The binder, an antibody Fv, covers a mixed surface on phage tail protein E from Moraxellaceae. Helices supply a largely hydrophobic patch, while a neighbouring strand and loops add a polar edge with several acidic side chains.

Target sequence: MTEQQQTENRDILQQDSQRIDLDSPLMMGDLKIESLEIRKPNVAALQGIKLSDLAQGDTLAICTVLPRVCTPSLTKAQIAQLDPADLAQIGGVFVLFLQPKSVRAEMLRQL

Starting Fv: VH: QVQLVQSGAEVKKPGASVKVSCKAFGYTFTLYLIHWVRQAPGQGLEWVGWILASTDVTNYAQKFQGRVTMTRDTSISTAYMELSRLRSDDTAVYYCARSFAFLRFLDIWGQGTMVTVSS VL: DIQMTQSPSSVSASVGDRVTIACRASESISSYLNWYQQRPGKAPQLLIYAASRLWSGVPSRFSGSGSGTDFTLTINSLQPEDFATYYCQQGRTSRFTFGGGTKLEIK

Structure prediction before any mutation:
Amino acid sequence: MTEQQQTENRDILQQDSQRIDLDSPLMMGDLKIESLEIRKPNVAALQGIKLSDLAQGDTLAICTVLPRVCTPSLTKAQIAQLDPADLAQIGGVFVLFLQPKSVRAEMLRQL
Amino acid sequence: QVQLVQSGAEVKKPGASVKVSCKAFGYTFTLYLIHWVRQAPGQGLEWVGWILASTDVTNYAQKFQGRVTMTRDTSISTAYMELSRLRSDDTAVYYCARSFAFLRFLDIWGQGTMVTVSS
Amino acid sequence: DIQMTQSPSSVSASVGDRVTIACRASESISSYLNWYQQRPGKAPQLLIYAASRLWSGVPSRFSGSGSGTDFTLTINSLQPEDFATYYCQQGRTSRFTFGGGTKLEIK
């Protein structure tokens, strides 16, 4: 593996924002939402939920945090329309964001 | 080393079920999807579905909806695929493979499990 | 679901040749196109992800290009170990689909 390929692989895992392309697009008025940009939540974004719930993929925790860190901004009604497969991928993004640097470093060594 | 090790070959009668296991080594199992992909003899690759290892959330190809069940046991880092109401055209090698949760490629594959369905 | 069409279904070539394999998606998949190599009797192995990025340990004679619906895999200076079947796979959605495969035979 070249140094550039290793650097690119590490950059993917260390990003503070993750794009998710939806399996089932959402509608915002006439606008079709085909992807979401999800930022790493800070402490303010995590208020009102248990970190353990978010780390375990709890639906309520995901749906509570998502509107705080998602572009475009989604309403509660739009979040309720998400395909469960899309919600699972969004939850995977939060699980990765909650991992310590040592866990992410271990993943990079394996790549 | 990172690897996926699958259970051994199975021979089944039509109408039966089969359950294939896929044990993960050398990485944090709960961060990844486990996909199942099958390949009939002399044929191409066919995606069956995935399970998110951290939860029980699954997504199945339409063709297998209602016949396939994917599960996992995080305490032993193992994923399972069960296919019911088997028919002869389910004869295939069944692979497990992983992807990062939101990265859409399969970087590590199991060795495959031959499932033969015959009278 | 997004359908993937691969061509040709097989190709015969000599060591040292340049080989190009095509893959077409039924709708735009942006750059979410991956390539796998499967040697006889073995599991597939990732070669290229995101249309053009070489996976770890993949020789530089392999390259990928394309975006949208039309993609190619190119093998420069074909080696004997490149005798295998090659599959494209779309990852635009989590519901993956594979091309039908291209069997590369060494003359």

Residues are numbered sequentially along each chain, not by an antibody scheme. Every structure and outcome here reflects a computed view of the interface, not a laboratory measurement. Each mutant is built on and compared with the parent sequence, meaning the best design up to that point.

## Mutant 1

With heavy-chain p.Thr28Ser + light-chain p.Ser94Tyr, predicted affinity falls sharply. Light-chain Ser94 hydrogen-bonds to target Asp23 through both backbone and side chain, whereas heavy-chain Thr28 only grazes target Val103. A bulky tyrosine may disrupt that close polar fit, but the mutant has no reliable modelled pose to confirm it. Neither mutation is kept.

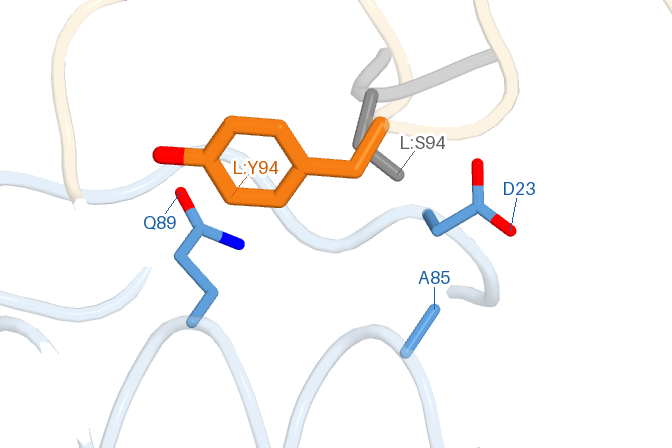
Light-chain p.Ser94Tyr near target Asp23, Ala85 and Gln89, with the old side chain gray, the new one orange and target residues blue. These views use one predicted model apiece and draw its polar contacts as dashes; the description keeps to bonds found in a majority of the models.

## Mutant 2

Heavy-chain p.Phe100Asp + light-chain p.Tyr49Leu underperforms badly in silico and is dropped. In the parent sequence, heavy-chain Phe100 rests against target Leu13 and Met107, and light-chain Tyr49 hydrogen-bonds to target Asn9. The mutant cannot be placed with confidence. Burying a charge among hydrophobic residues is probably costly, and leucine cannot supply the tyrosine's hydrogen bond.

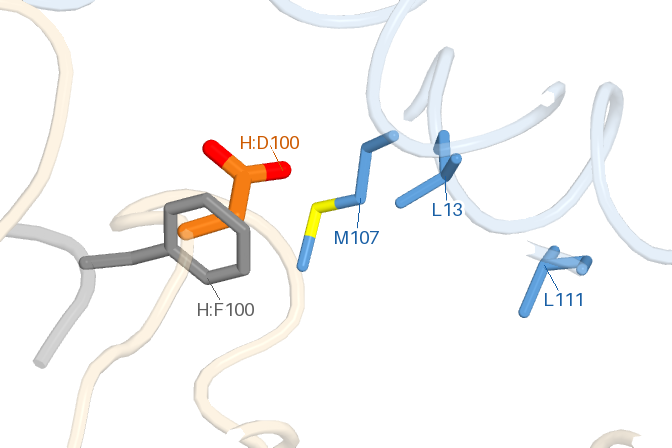
Heavy-chain p.Phe100Asp with target Leu13, Met107 and Leu111.

## Mutant 3

Predicted affinity falls steeply for heavy-chain p.Arg104Tyr + light-chain p.Ser94His, so the parent sequence stands. Heavy-chain Arg104 hydrogen-bonds to the target's Asp21 backbone and to its Gln89, while light-chain Ser94 holds target Asp23. No dependable pose emerges. Both mutations put rings into this polar network, and either could be responsible.

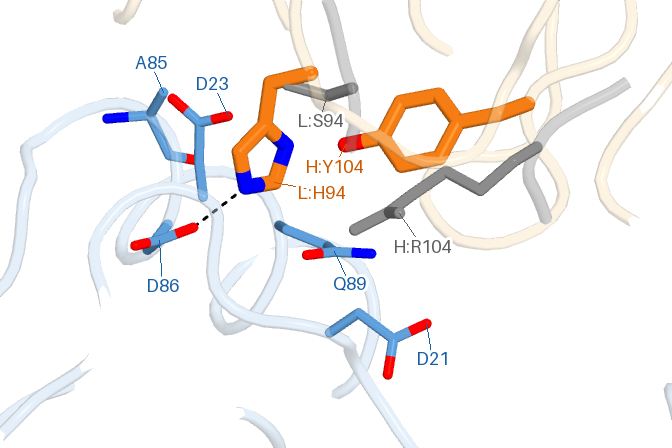
Heavy-chain p.Arg104Tyr + light-chain p.Ser94His near target Asp21, Asp23 and Gln89.

## Mutant 4

Heavy-chain p.Leu31Met + light-chain p.Trp55Arg outperforms the parent sequence by a wide margin in silico and replaces it. Heavy-chain Met31 keeps the leucine's contacts with target Gln99 and Met107 and adds target Val95, plausibly because its unbranched side chain reaches farther. Light-chain Trp55 lies against target Leu111, which the arginine only brushes.

Elsewhere, heavy-chain Arg98 gains a hydrogen bond to target Gln110 and heavy-chain Phe105 meets target Leu111, while some other packing is lost. The benefit cannot be assigned to either mutation alone.

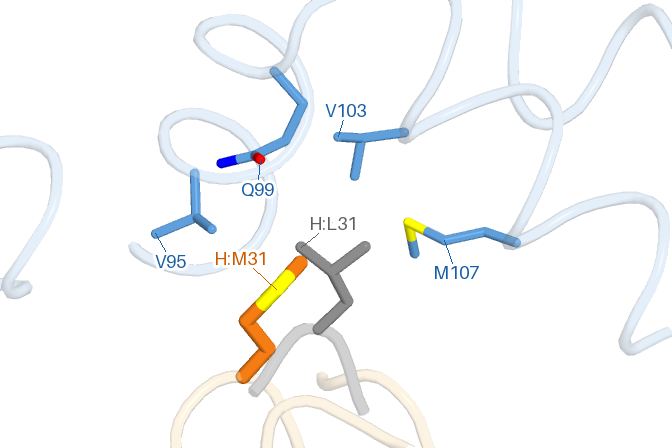
Heavy-chain p.Leu31Met with target Val95, Gln99 and Met107.

## Mutant 5

For heavy-chain p.Phe102Met + light-chain p.Arg53Leu, predicted affinity falls. Heavy-chain Phe102 sits among target Gln18, Ile20, Gly92, Val93 and Leu96. Methionine gains the target's Leu13 but loses its Ile20 and Gly92, suggesting that a broad ring fills this pocket better. Light-chain Leu53 finds other contacts but gives up the arginine's hydrogen bond to the target Glu8 backbone. The pair is discarded.

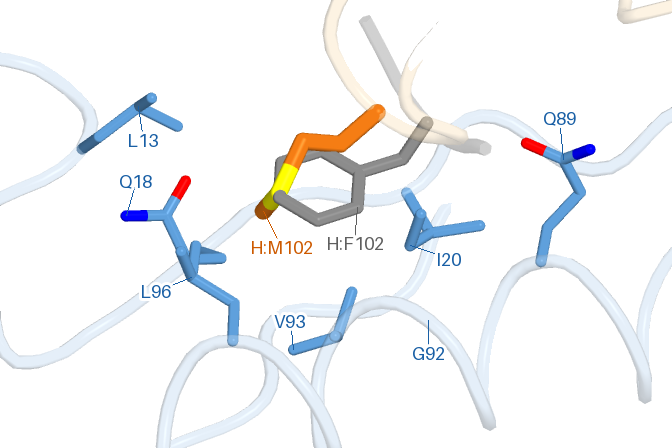
Heavy-chain p.Phe102Met among target Leu13, Gln18, Ile20, Gly92, Val93 and Leu96.

## Mutant 6

Heavy-chain p.Phe100Ile + light-chain p.Arg95Pro underperforms in silico and is not retained. Heavy-chain Phe100 now touches target Gly92, Leu96 and Met107, and isoleucine keeps only the last. Light-chain Arg95 makes little contact itself, but its neighbour Ser94 loses a hydrogen bond to target Asp23 in the mutant, perhaps because proline reshapes the loop.

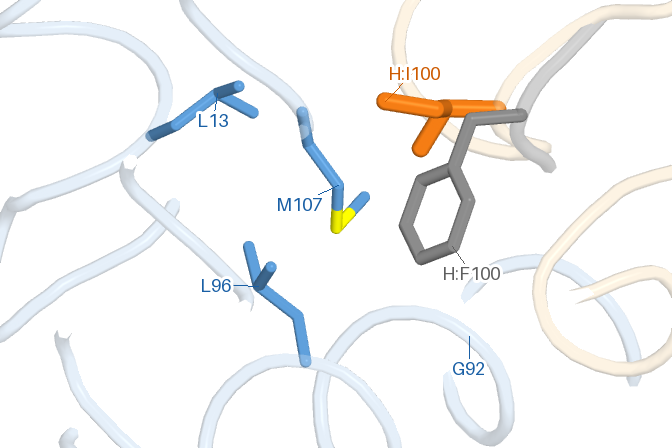
Heavy-chain p.Phe100Ile with target Leu13, Gly92, Leu96 and Met107.

## Mutant 7

Predicted affinity rises with heavy-chain p.Ser54Leu + light-chain p.Ser30Arg, and both mutations carry forward. Neither serine has a lasting target contact. Heavy-chain Leu54 reaches target Gln56, and light-chain Arg30 forms a salt bridge with target Asp21, although it also lies against the like-charged target Arg19. Heavy-chain Asn59 gains a hydrogen bond to target Asp23 as well. Together, the added contacts appear to outweigh any repulsion.

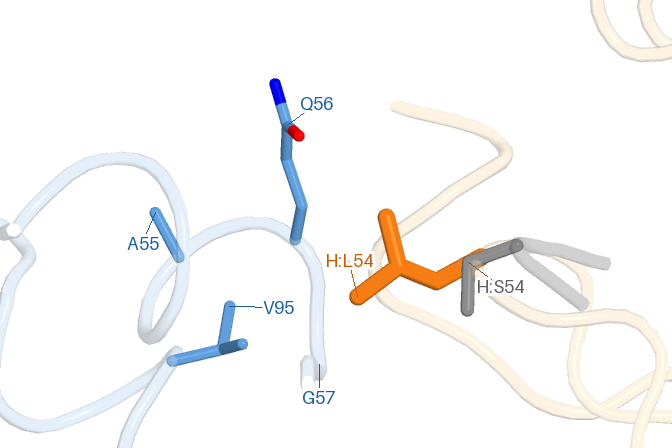
Heavy-chain p.Ser54Leu beside target Ala55, Gln56 and Gly57.

## Mutant 8

The combination heavy-chain p.Trp50Phe + p.Phe100Ile underperforms in silico, leaving the parent sequence in place. Heavy-chain Trp50 spans target Ala85 and Gln89, but the smaller phenylalanine just skims the alanine, and heavy-chain Asn59 loses its hold on target Asp23 and Ala85. Heavy-chain Ile100 trades the target's Gly92 and Leu96 for its Leu13. Thinner packing around the smaller ring is a plausible cause, though it is not isolated.

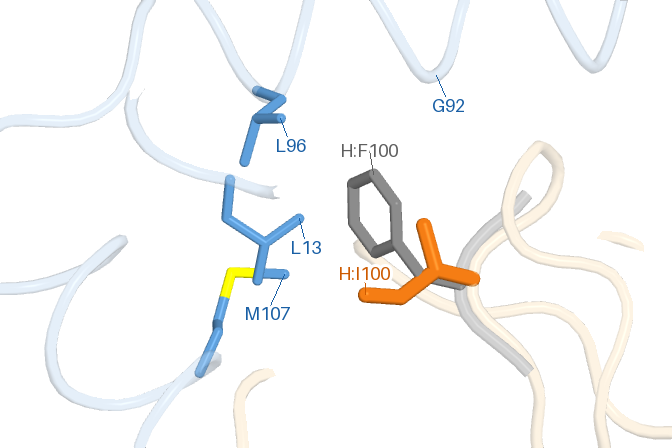
Heavy-chain p.Phe100Ile near target Leu13, Gly92, Leu96 and Met107.

## Mutant 9

Heavy-chain p.Leu52Trp + p.Asp107Phe leaves predicted affinity about level. Heavy-chain Trp52 keeps the contact with target Ala88 and adds target Gly91. Heavy-chain Phe107 settles against target Gln110 and Leu111, where aspartate made only a glancing contact. Losses at heavy-chain Trp50, Val57 and Asn59 may cancel these gains, and the mutations are not adopted.

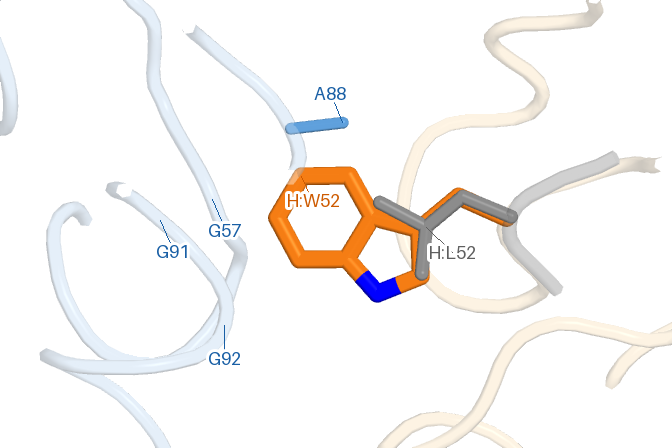
Heavy-chain p.Leu52Trp with target Gly57, Ala88 and Gly91.

## Mutant 10

In silico, heavy-chain p.Phe100Met + light-chain p.Arg53Tyr roughly matches the parent sequence, which stays. Heavy-chain Met100 keeps target Met107 and exchanges the target's Gly92 and Leu96 for its Leu13. Light-chain Tyr53 loses the arginine's contacts with target Glu8. This suggests that neither the phenylalanine ring nor that arginine's hydrogen bond is essential.

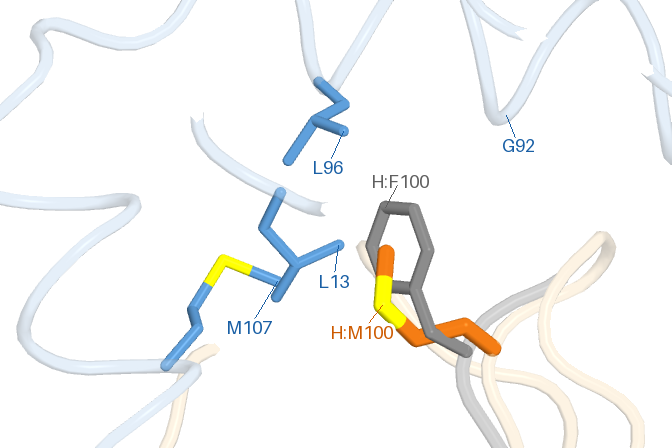
Heavy-chain p.Phe100Met with target Leu13, Gly92, Leu96 and Met107.

## Mutant 11

A large fall in predicted affinity follows heavy-chain p.Val57Glu + light-chain p.Arg30Ser, and both are rejected. Heavy-chain Val57 touches target Ala88, whereas glutamate lies against target Pro84, bringing a charge to a nonpolar spot. Restoring light-chain Ser30 removes the salt bridge to target Asp21. Either change could hurt, and a new salt bridge from light-chain Arg53 to target Glu8 does not make up the difference.

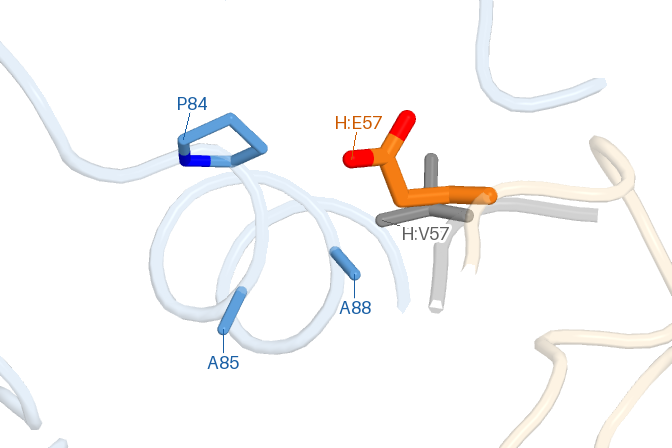
Heavy-chain p.Val57Glu beside target Pro84, Ala85 and Ala88.

## Mutant 12

With heavy-chain p.Val57Leu + light-chain p.Ser52Tyr, predicted affinity is essentially unchanged, and the parent sequence remains. Heavy-chain Leu57 shifts from target Ala88 to target Pro84, as glutamate does, with the same losses at heavy-chain Trp50 and Asn59. That rearrangement alone therefore seems unlikely to explain mutant 11. Light-chain position 52 only skirts the target as either serine or tyrosine.

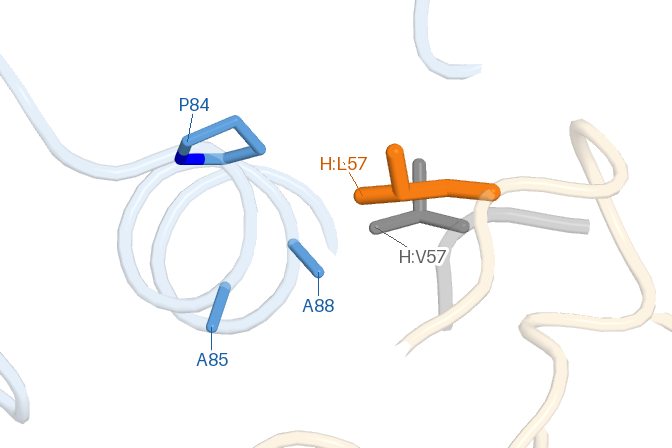
Heavy-chain p.Val57Leu beside target Pro84, Ala85 and Ala88.

## Mutant 13

Heavy-chain p.Val57Leu + light-chain p.Thr93Ile performs on a par with the parent sequence in silico and is set aside. The leucine again moves to target Pro84, and light-chain Ile93 leans on target Asp23 as threonine does. The threonine hydroxyl appears to contribute little.

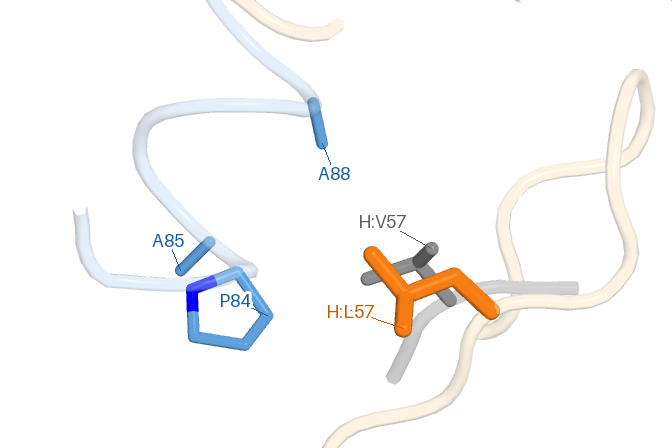
Heavy-chain p.Val57Leu with target Pro84, Ala85 and Ala88.

## Mutant 14

Heavy-chain p.Thr28Ile + p.Phe100Ile outperforms in silico and becomes the parent sequence. Heavy-chain Ile28 lightly touches target Val103, where threonine has no stable contact. Heavy-chain Ile100 sits against target Leu13 and Met107, releasing target Gly92 and Leu96, and heavy-chain Met31 picks up the latter.

These small shifts do not clearly explain the gain. Because p.Phe100Ile also appears in mutants 6 and 8, which underperform, the accompanying mutation probably matters.

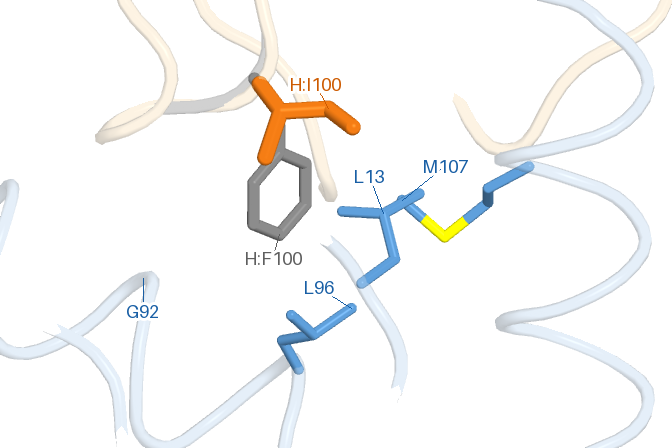
Heavy-chain p.Phe100Ile among target Leu13, Gly92, Leu96 and Met107.

## Mutant 15

Predicted affinity falls with heavy-chain p.Ile100Trp + light-chain p.Arg92Lys, so neither is kept. Tryptophan touches the same target residues as isoleucine, Leu13 and Met107. Light-chain Arg92 forms salt bridges with both target Asp21 and Glu34, which lysine scarcely reaches. Arginine's broad charged head may be needed to span the two acids, though the tryptophan's bulk could also contribute.

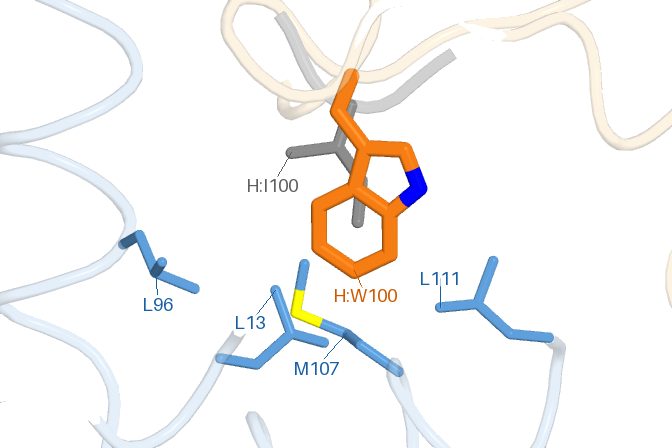
Heavy-chain p.Ile100Trp with target Leu13, Leu96, Met107 and Leu111.

## The resulting design

Mutant 14 is the best overall, with predicted affinity far above that of the starting Fv. It carries heavy-chain p.Thr28Ile + p.Leu31Met + p.Ser54Leu + p.Phe100Ile and light-chain p.Ser30Arg + p.Trp55Arg, and its interface is modelled with confidence.

Final Fv: VH: QVQLVQSGAEVKKPGASVKVSCKAFGYIFTMYLIHWVRQAPGQGLEWVGWILALTDVTNYAQKFQGRVTMTRDTSISTAYMELSRLRSDDTAVYYCARSIAFLRFLDIWGQGTMVTVSS VL: DIQMTQSPSSVSASVGDRVTIACRASESIRSYLNWYQQRPGKAPQLLIYAASRLRSGVPSRFSGSGSGTDFTLTINSLQPEDFATYYCQQGRTSRFTFGGGTKLEIK

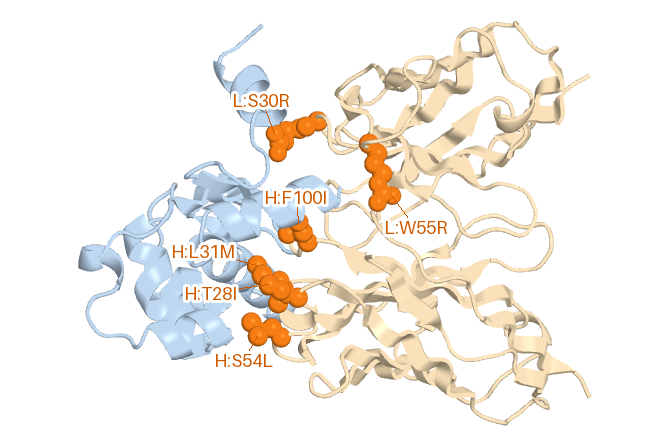
The whole final complex, with the target pale blue, the binder pale orange and side chains that differ from the start as orange spheres.

## What the predictions favor

Over the target's hydrophobic patch, the predictions favor nonpolar heavy-chain side chains: Phe102 in the pocket between strand and helix, Met31 along target Val95 to Met107, and Trp50 over target Ala85 and Gln89. Heavy-chain position 100 can hold phenylalanine, methionine or isoleucine, depending on context.

Along the acidic edge formed by target Asp21, Asp23 and Glu34, they favor arginines and a small hydrogen-bond donor: light-chain Arg30, Arg92 and Ser94, with heavy-chain Arg104.

The changes to avoid are acids at heavy-chain positions 57 and 100, rings at light-chain 94 or heavy-chain 104, proline at light-chain 95 and lysine at light-chain 92. Extra bulk at the rim does not reliably help. All mutations come in pairs, so each single-position preference remains an inference.